Designing a nanobody against TsaE

How can a binder cover a patch of oily side chains while satisfying the charges and backbone groups around it? That is the problem at this site on TsaE, a tRNA threonylcarbamoyladenosine biosynthesis protein from Desulfonatronospira. Every structure and binding outcome here comes from computation rather than experiment.

The target sequence: MVDLSFVKPLFLPDEEATLELGRKLGLFFTSRGFFPAVFFCGELGTGKTTMIRGIVSALPGGDEAEVSSPSFNLANIYPTRPETLHVDLYRLQGLEPDQDVEELLAGQERLILLEWGDFLPESQRPRDRVDISLKFCNGSREALITLSGEGEKLRSSSICG

The starting nanobody: QVQLVESGGGLVQAGGSLRLSCAASGRIFINYLIGWFRQAPGKEREFVAAILLVIGFTYYADSVKGRFTISRDNAKNTVYLQMNSLKPEDTAVYYCAATSSPDGGLFDGGYDYWGQGTQVTVSS

The two are predicted to dock like this:
Amino acid sequence: MVDLSFVKPLFLPDEEATLELGRKLGLFFTSRGFFPAVFFCGELGTGKTTMIRGIVSALPGGDEAEVSSPSFNLANIYPTRPETLHVDLYRLQGLEPDQDVEELLAGQERLILLEWGDFLPESQRPRDRVDISLKFCNGSREALITLSGEGEKLRSSSICG
Amino acid sequence: QVQLVESGGGLVQAGGSLRLSCAASGRIFINYLIGWFRQAPGKEREFVAAILLVIGFTYYADSVKGRFTISRDNAKNTVYLQMNSLKPEDTAVYYCAATSSPDGGLFDGGYDYWGQGTQVTVSS
């Protein structure tokens, strides 16, 4: 198992910084040809959807996507290549799926972006994943990006700006 | 608009099996939660099972876990409820329901669209 967990916190002074970090992450996924599930956690207003907009905008087909919070629709689908599933688990808080969901979240056929991903227990999260924690930091935001998994394509050495 | 049509109900002996189908028409979006509810005479409607179409997460009431299985065929816009080891207590009208945003949670029946229901009768 390759340990990819030591990515240091990134300071995000404004919304454009959040968007740009998202773009860099989307380019990183595309350059590596690997699209792991991405788990976002953080309070309302910390920039989860803004970062998702950045990621999606950097993917092939992203020009055609209208990224918005899916909080009223559980999920949005964007016509990127690979197709992007933007899922919001907020309204499913406290409910655990009655099956092994790791396999549903694994794979490279679609990019799966989960807002409120910490509502899934650790035991139900795929080993090959990205965790993004966003928090408020004195009027701005910080992001902590943790790459988990055994693939070298998930190493974080080139995504820090 | 979404329209839901249930089928597959009927009379079956205890211990038997039935497969219910919920065919959805209109604009079915992969972001929908599709649920099965049931209502026996003189009782409140109760949650049975649900599936989040986009990702395949499934949820079951405790009373049916291990006996019922919800599944989907997105190409046919159809959700199935396989009911095994049926008991007389499973006798009810079964309703399919759909929502993109369940108010009050999975169990409360605050779904946007409902079918007309299909009768399941389990004889002893």

Numbering runs sequentially along each chain, without an antibody scheme. The nanobody's first binding loop, CDR1, starts beside target Ala75 and Ile77, CDR2 lies across a leucine-rich surface, and CDR3 reaches target Asn73, Arg91 and Leu95. Each variant makes edits to the working design, the best binder so far.

Does Leu106Thr/Phe107Trp bring about stronger binding than the starting design? No, predicted binding weakens. Both CDR3 residues originally touch target Leu95. Tryptophan keeps that contact, but the smaller, more polar threonine does not. Lost hydrophobic cover may be the cost, though the two edits cannot be separated.

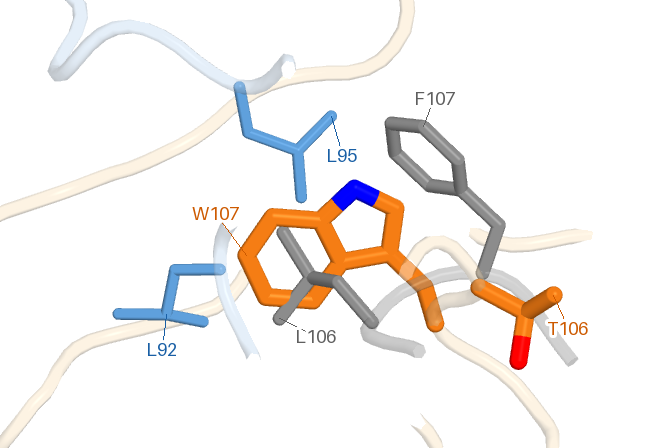
Leu106Thr/Phe107Trp near target Leu92 and Leu95, with the old binder overlaid on the new pose, old side chains gray, new ones orange and target residues blue. Each close-up shows one of several predicted models, with close polar atoms joined by dashes; a bond that most other predictions lack is treated as absent in the text.

With Phe57Glu/Leu106Pro, would the binder hold the target more firmly? No, far less firmly by prediction. Beforehand, Phe57 in CDR2 nestles among target Pro97, Val101, Leu104, Leu105 and Leu120, and binder Leu106 touches target Leu95. The variant cannot be placed reliably, so its contacts are unknown. Burying a charge is plausibly costly, and proline may also distort CDR3.

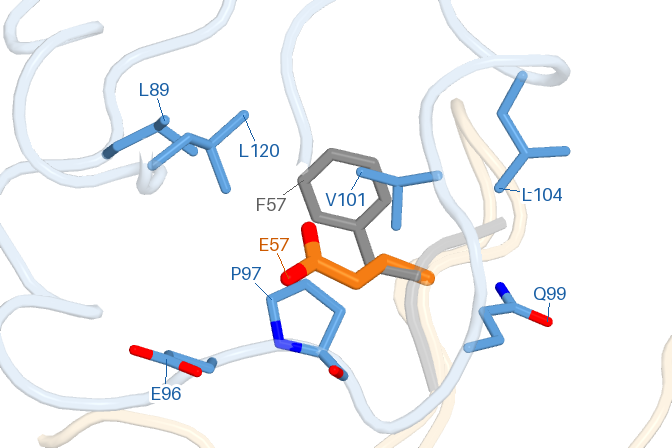
Phe57Glu, overlaid on the earlier pose, near target Pro97, Val101, Leu104 and Leu120.

How does Tyr59Trp/Pro102Phe fare against the working design? It fares about equally in the model and is not kept. In CDR2, Trp59 trades target Glu96 for Leu92 and hydrogen-bonds to the Leu95 backbone. In CDR3, Phe102 keeps target Leu74 and adds Arg91, Leu92 and Leu95. However, binder Asn31 and Ser100 lose hydrogen bonds, which may offset the gains.

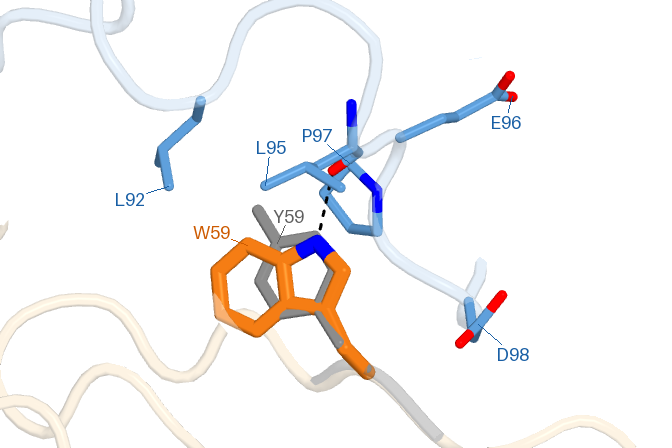
Tyr59Trp near target Leu92, Leu95, Glu96 and Pro97.

Does Ile30Gln/Thr99Tyr strengthen binding? No, computed binding stays about the same, and the working design stands. Gln30 in CDR1 rests on target Ile77 as isoleucine does. Position 99 in CDR3, previously without a steady partner, gains a hydrogen bond to target Arg91, but binder Ser100 loses its bonds to target Asn73 and Leu74. The exchange appears roughly even.

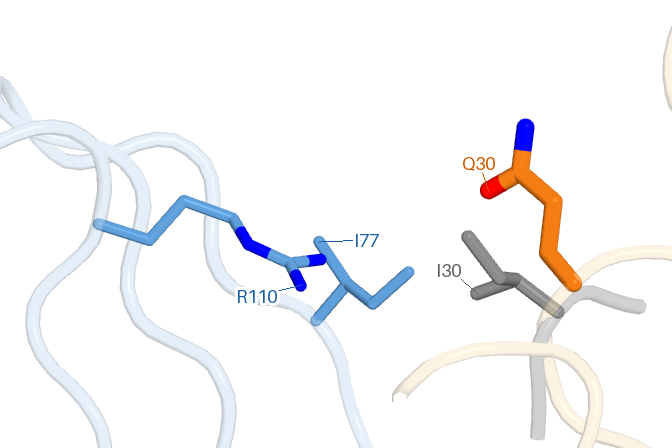
Ile30Gln near target Ile77 and Arg110.

Does Val54Trp/Pro102Met bring about stronger binding? No, predicted binding matches the working design, which stays. Trp54 in CDR2 keeps target Ala75 but exchanges Ile77 and Leu85 for Leu74 and Val87. Met102 adds target Arg91 and Leu92 to its Leu74 contact, while binder Asn31 lets go of target Ala75. The extra bulk seems mainly to redistribute contact.

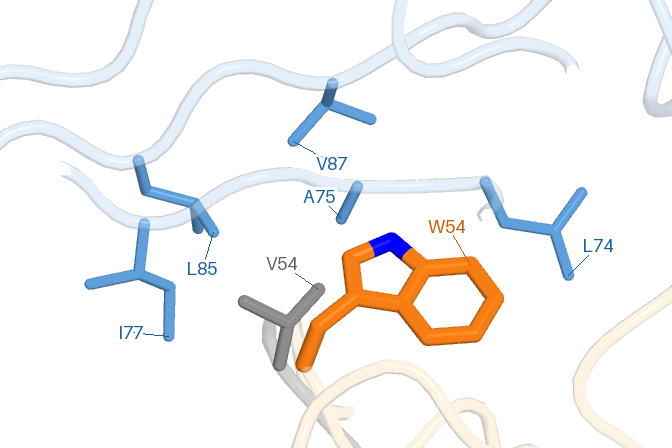
Val54Trp near target Leu74, Ala75, Ile77, Leu85 and Val87.

Would Leu52Trp/Phe57Tyr give a firmer hold? No, the modelled hold is far weaker. These CDR2 positions originally meet target Leu74 and the hydrophobic pocket around Val101, respectively, and no dependable arrangement emerges for the variant. Tyrosine's hydroxyl may lack a partner in the pocket, or tryptophan may crowd the loop.

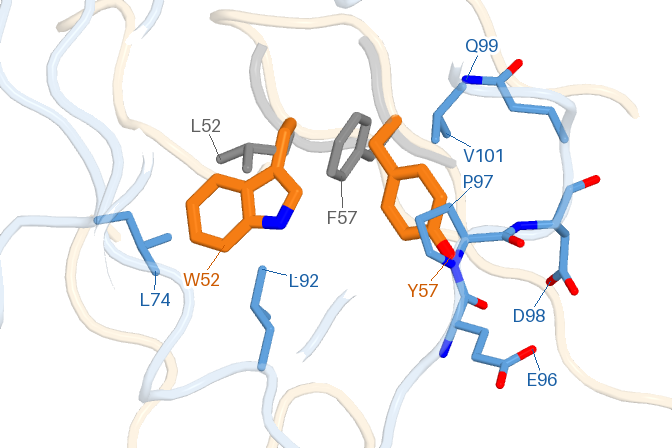
Leu52Trp/Phe57Tyr, overlaid on the earlier pose, near target Leu74, Pro97 and Val101.

How does Ile55Phe/Ser100Tyr compare with the working design? It is predicted to fare far worse. Ile55 in CDR2 originally touches target Leu105, while Ser100 in CDR3 hydrogen-bonds to target Asn73 and the Leu74 backbone. Either position may lack room for an aromatic ring, but the variant's placement is too uncertain to tell.

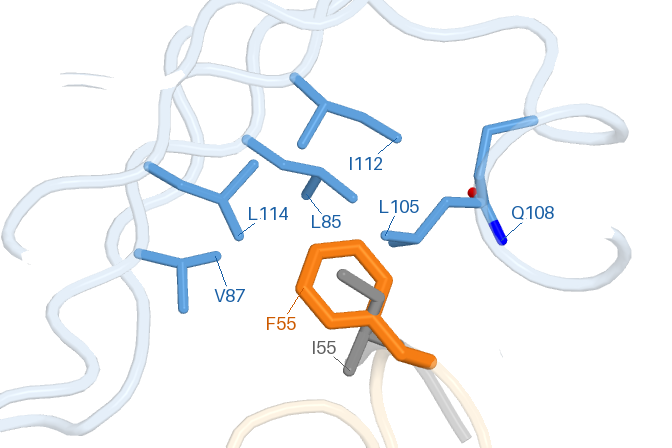
Ile55Phe near target Leu85, Val87, Leu105 and Ile112.

Does Ser101Glu/Asp103Trp strengthen binding? No, predicted binding is about the same, and neither edit is kept. In CDR3, position 101 loses its contact with target Phe72 and its hydrogen bond to Arg91. Position 103 gives up a salt bridge to target Arg91, but tryptophan lies against both Phe72 and Arg91, perhaps compensating with its broad ring.

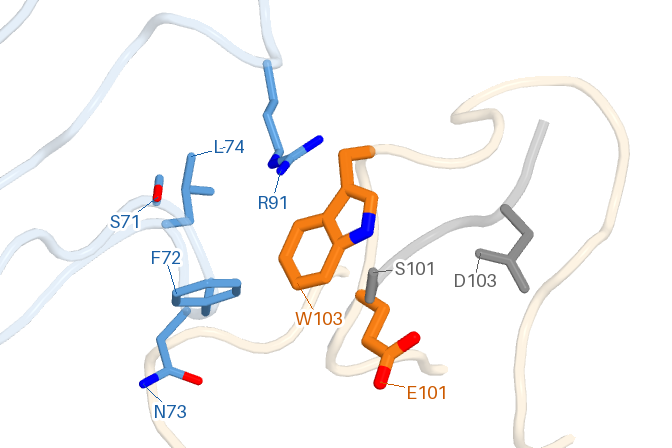
Ser101Glu/Asp103Trp near target Phe72 and Arg91, with the old binder overlaid on the new pose.

Does Ser100Val/Phe107Ser bring about stronger binding? Yes, stronger binding is predicted, and this becomes the working design. Val100 only grazes target Phe72, Asn73 and Leu74, without serine's steady hydrogen bonds, and Ser107 gives up phenylalanine's contact with target Leu95. These contacts do not explain the improvement.

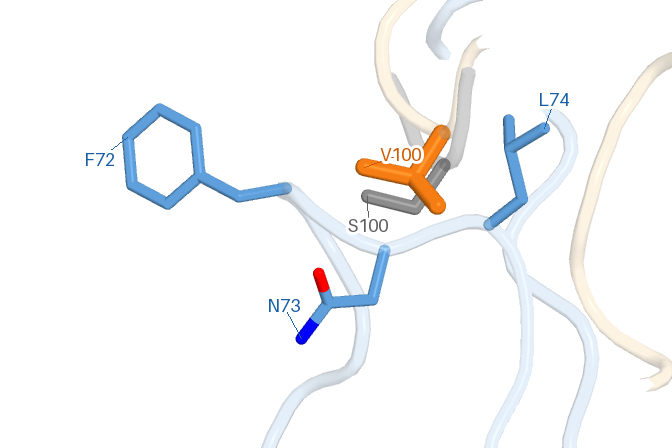
Ser100Val near target Phe72, Asn73 and Leu74.

With Ile30Arg/Asp108Glu, would the binder hold on more firmly? Yes, more firmly in the model, and both edits carry forward. Arg30 preserves the contact with target Ile77 and adds a salt bridge to Glu83, a setting that suits its hydrocarbon stem and positive tip. Binder Leu33 and Val100 also gain contacts with target Leu74. Position 108 in CDR3 has no steady partner before or after, so arginine is the likelier contributor, though it is not tested alone.

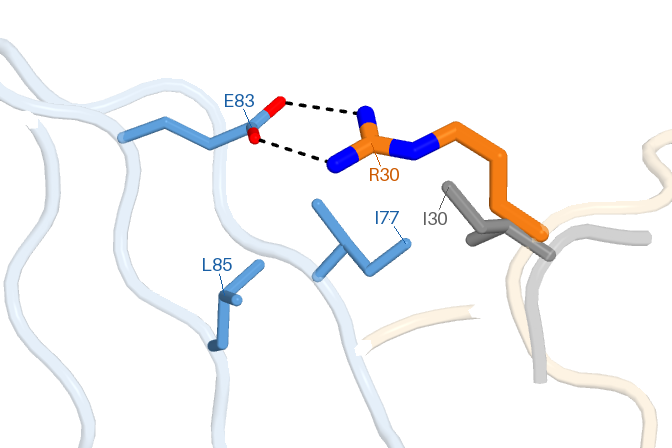
Ile30Arg near target Ile77, Glu83 and Leu85.

How does Asn31Ile/Leu106Trp fare against the working design? It fares far worse by prediction. Asn31 in CDR1 previously touches target Ala75, and binder Leu106 touches target Leu95; the variant yields no trustworthy geometry. Losing the polar amide could unsettle CDR1, or the large indole could fit poorly in CDR3.

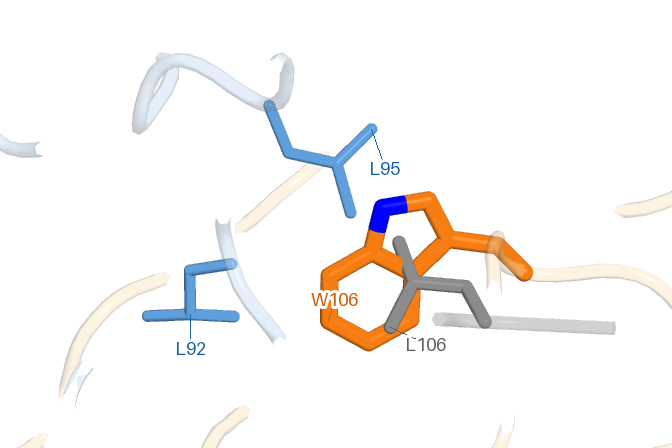
Leu106Trp near target Leu92 and Leu95.

Does Tyr59Ala/Asp103Trp strengthen binding? No, computed binding gets weaker. Tyr59 spans target Leu92, Leu95, Glu96 and Pro97, whereas alanine reaches only Leu95. Trp103 loses the salt bridge to target Arg91 and this time finds no lasting replacement. The binder shifts, and its Phe57 parts from target Leu104 and Leu105, suggesting that a ring at 59 helps seat CDR2.

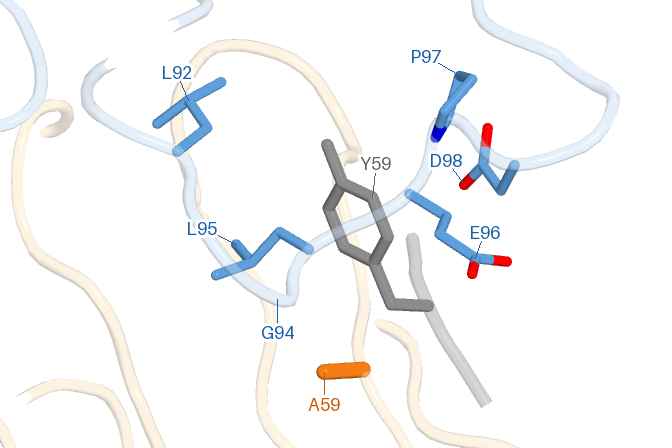
Tyr59Ala near target Leu92, Leu95, Glu96 and Pro97.

Does Asn31Phe/Leu52Trp bring about stronger binding? No, predicted binding weakens. Position 31 moves from target Ala75 to Ile77, and Trp52 adds target Val87, Leu89 and Leu92 to its Leu74 contact. Meanwhile, binder Leu33 and Ile55 lose contacts, and binder Thr58 loses a hydrogen bond to target Gln99. The larger rings may gain their contacts by displacing neighbours.

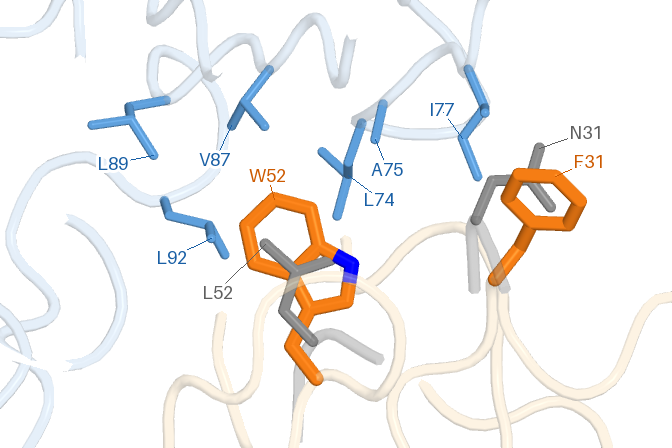
Asn31Phe/Leu52Trp near target Leu74, Ala75, Ile77, Val87, Leu89 and Leu92.

Would Phe57Ala/Asp103Gln give a firmer hold? No, a far weaker hold is expected. Ala57 retains only target Pro97, leaving Val101, Leu104, Leu105 and Leu120 behind. Gln103 replaces the salt bridge to target Arg91 with a hydrogen bond. Since an earlier variant loses that bridge without evident harm, the vacated pocket is the more probable cause.

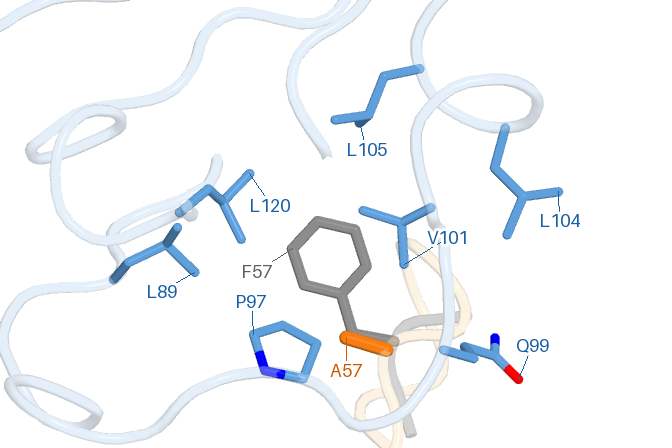
Phe57Ala near target Pro97, Val101, Leu104, Leu105 and Leu120.

How does Phe29Gly/Asp103Glu compare with the working design? It is predicted to fare better, and both edits are kept. Position 29 in CDR1 has no steady target contact either way, and Glu103 loses aspartate's salt bridge to target Arg91. Binder Leu33 and Ile55 shed contacts too, so the contacts leave this gain unexplained.

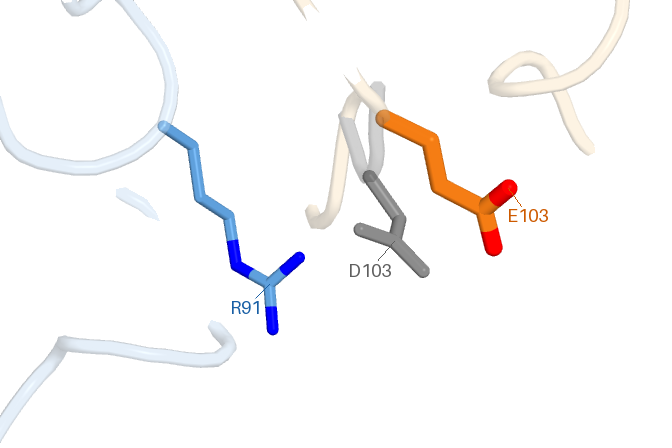
Asp103Glu near target Arg91.

That variant is the overall best and carries Phe29Gly/Ile30Arg/Ser100Val/Asp103Glu/Phe107Ser/Asp108Glu. Its predicted binding is far better than the starting design's, with moderate confidence in the modelled interface.

The final sequence: QVQLVESGGGLVQAGGSLRLSCAASGRIGRNYLIGWFRQAPGKEREFVAAILLVIGFTYYADSVKGRFTISRDNAKNTVYLQMNSLKPEDTAVYYCAATVSPEGGLSEGGYDYWGQGTQVTVSS

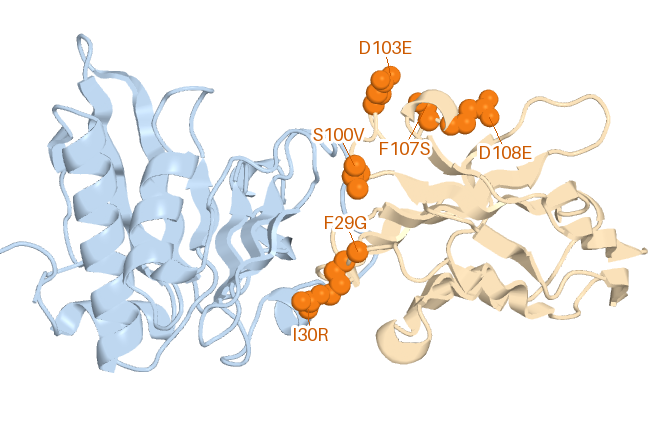
The whole final complex, with the target pale blue, the binder pale orange and side chains that differ from the start as orange spheres.

The predictions favor a binder anchored by CDR2. Phe57 fills the target's hydrophobic pocket, an aromatic ring at binder position 59 covers target Leu95 and Pro97, and aliphatic residues at binder positions 52, 54 and 55 meet the neighbouring nonpolar surface. Binder Gly56, Thr58 and Tyr60 supply backbone hydrogen bonds to target Asp98 and Gln99, while framework Lys65 pairs with that aspartate.

Around this core, the favored binder has Arg30 reaching target Ile77 and Glu83, along with its own Asn31, a compact Val100 and Leu106. A salt bridge to target Arg91 appears dispensable. Because edits come in pairs, the cautions are inferences: avoid replacing binder Phe57, Asn31 or Leu106, removing the ring at 59, or placing large aromatics at 52, 55 or 100. On this target, added bulk and added contacts do not by themselves improve predicted binding.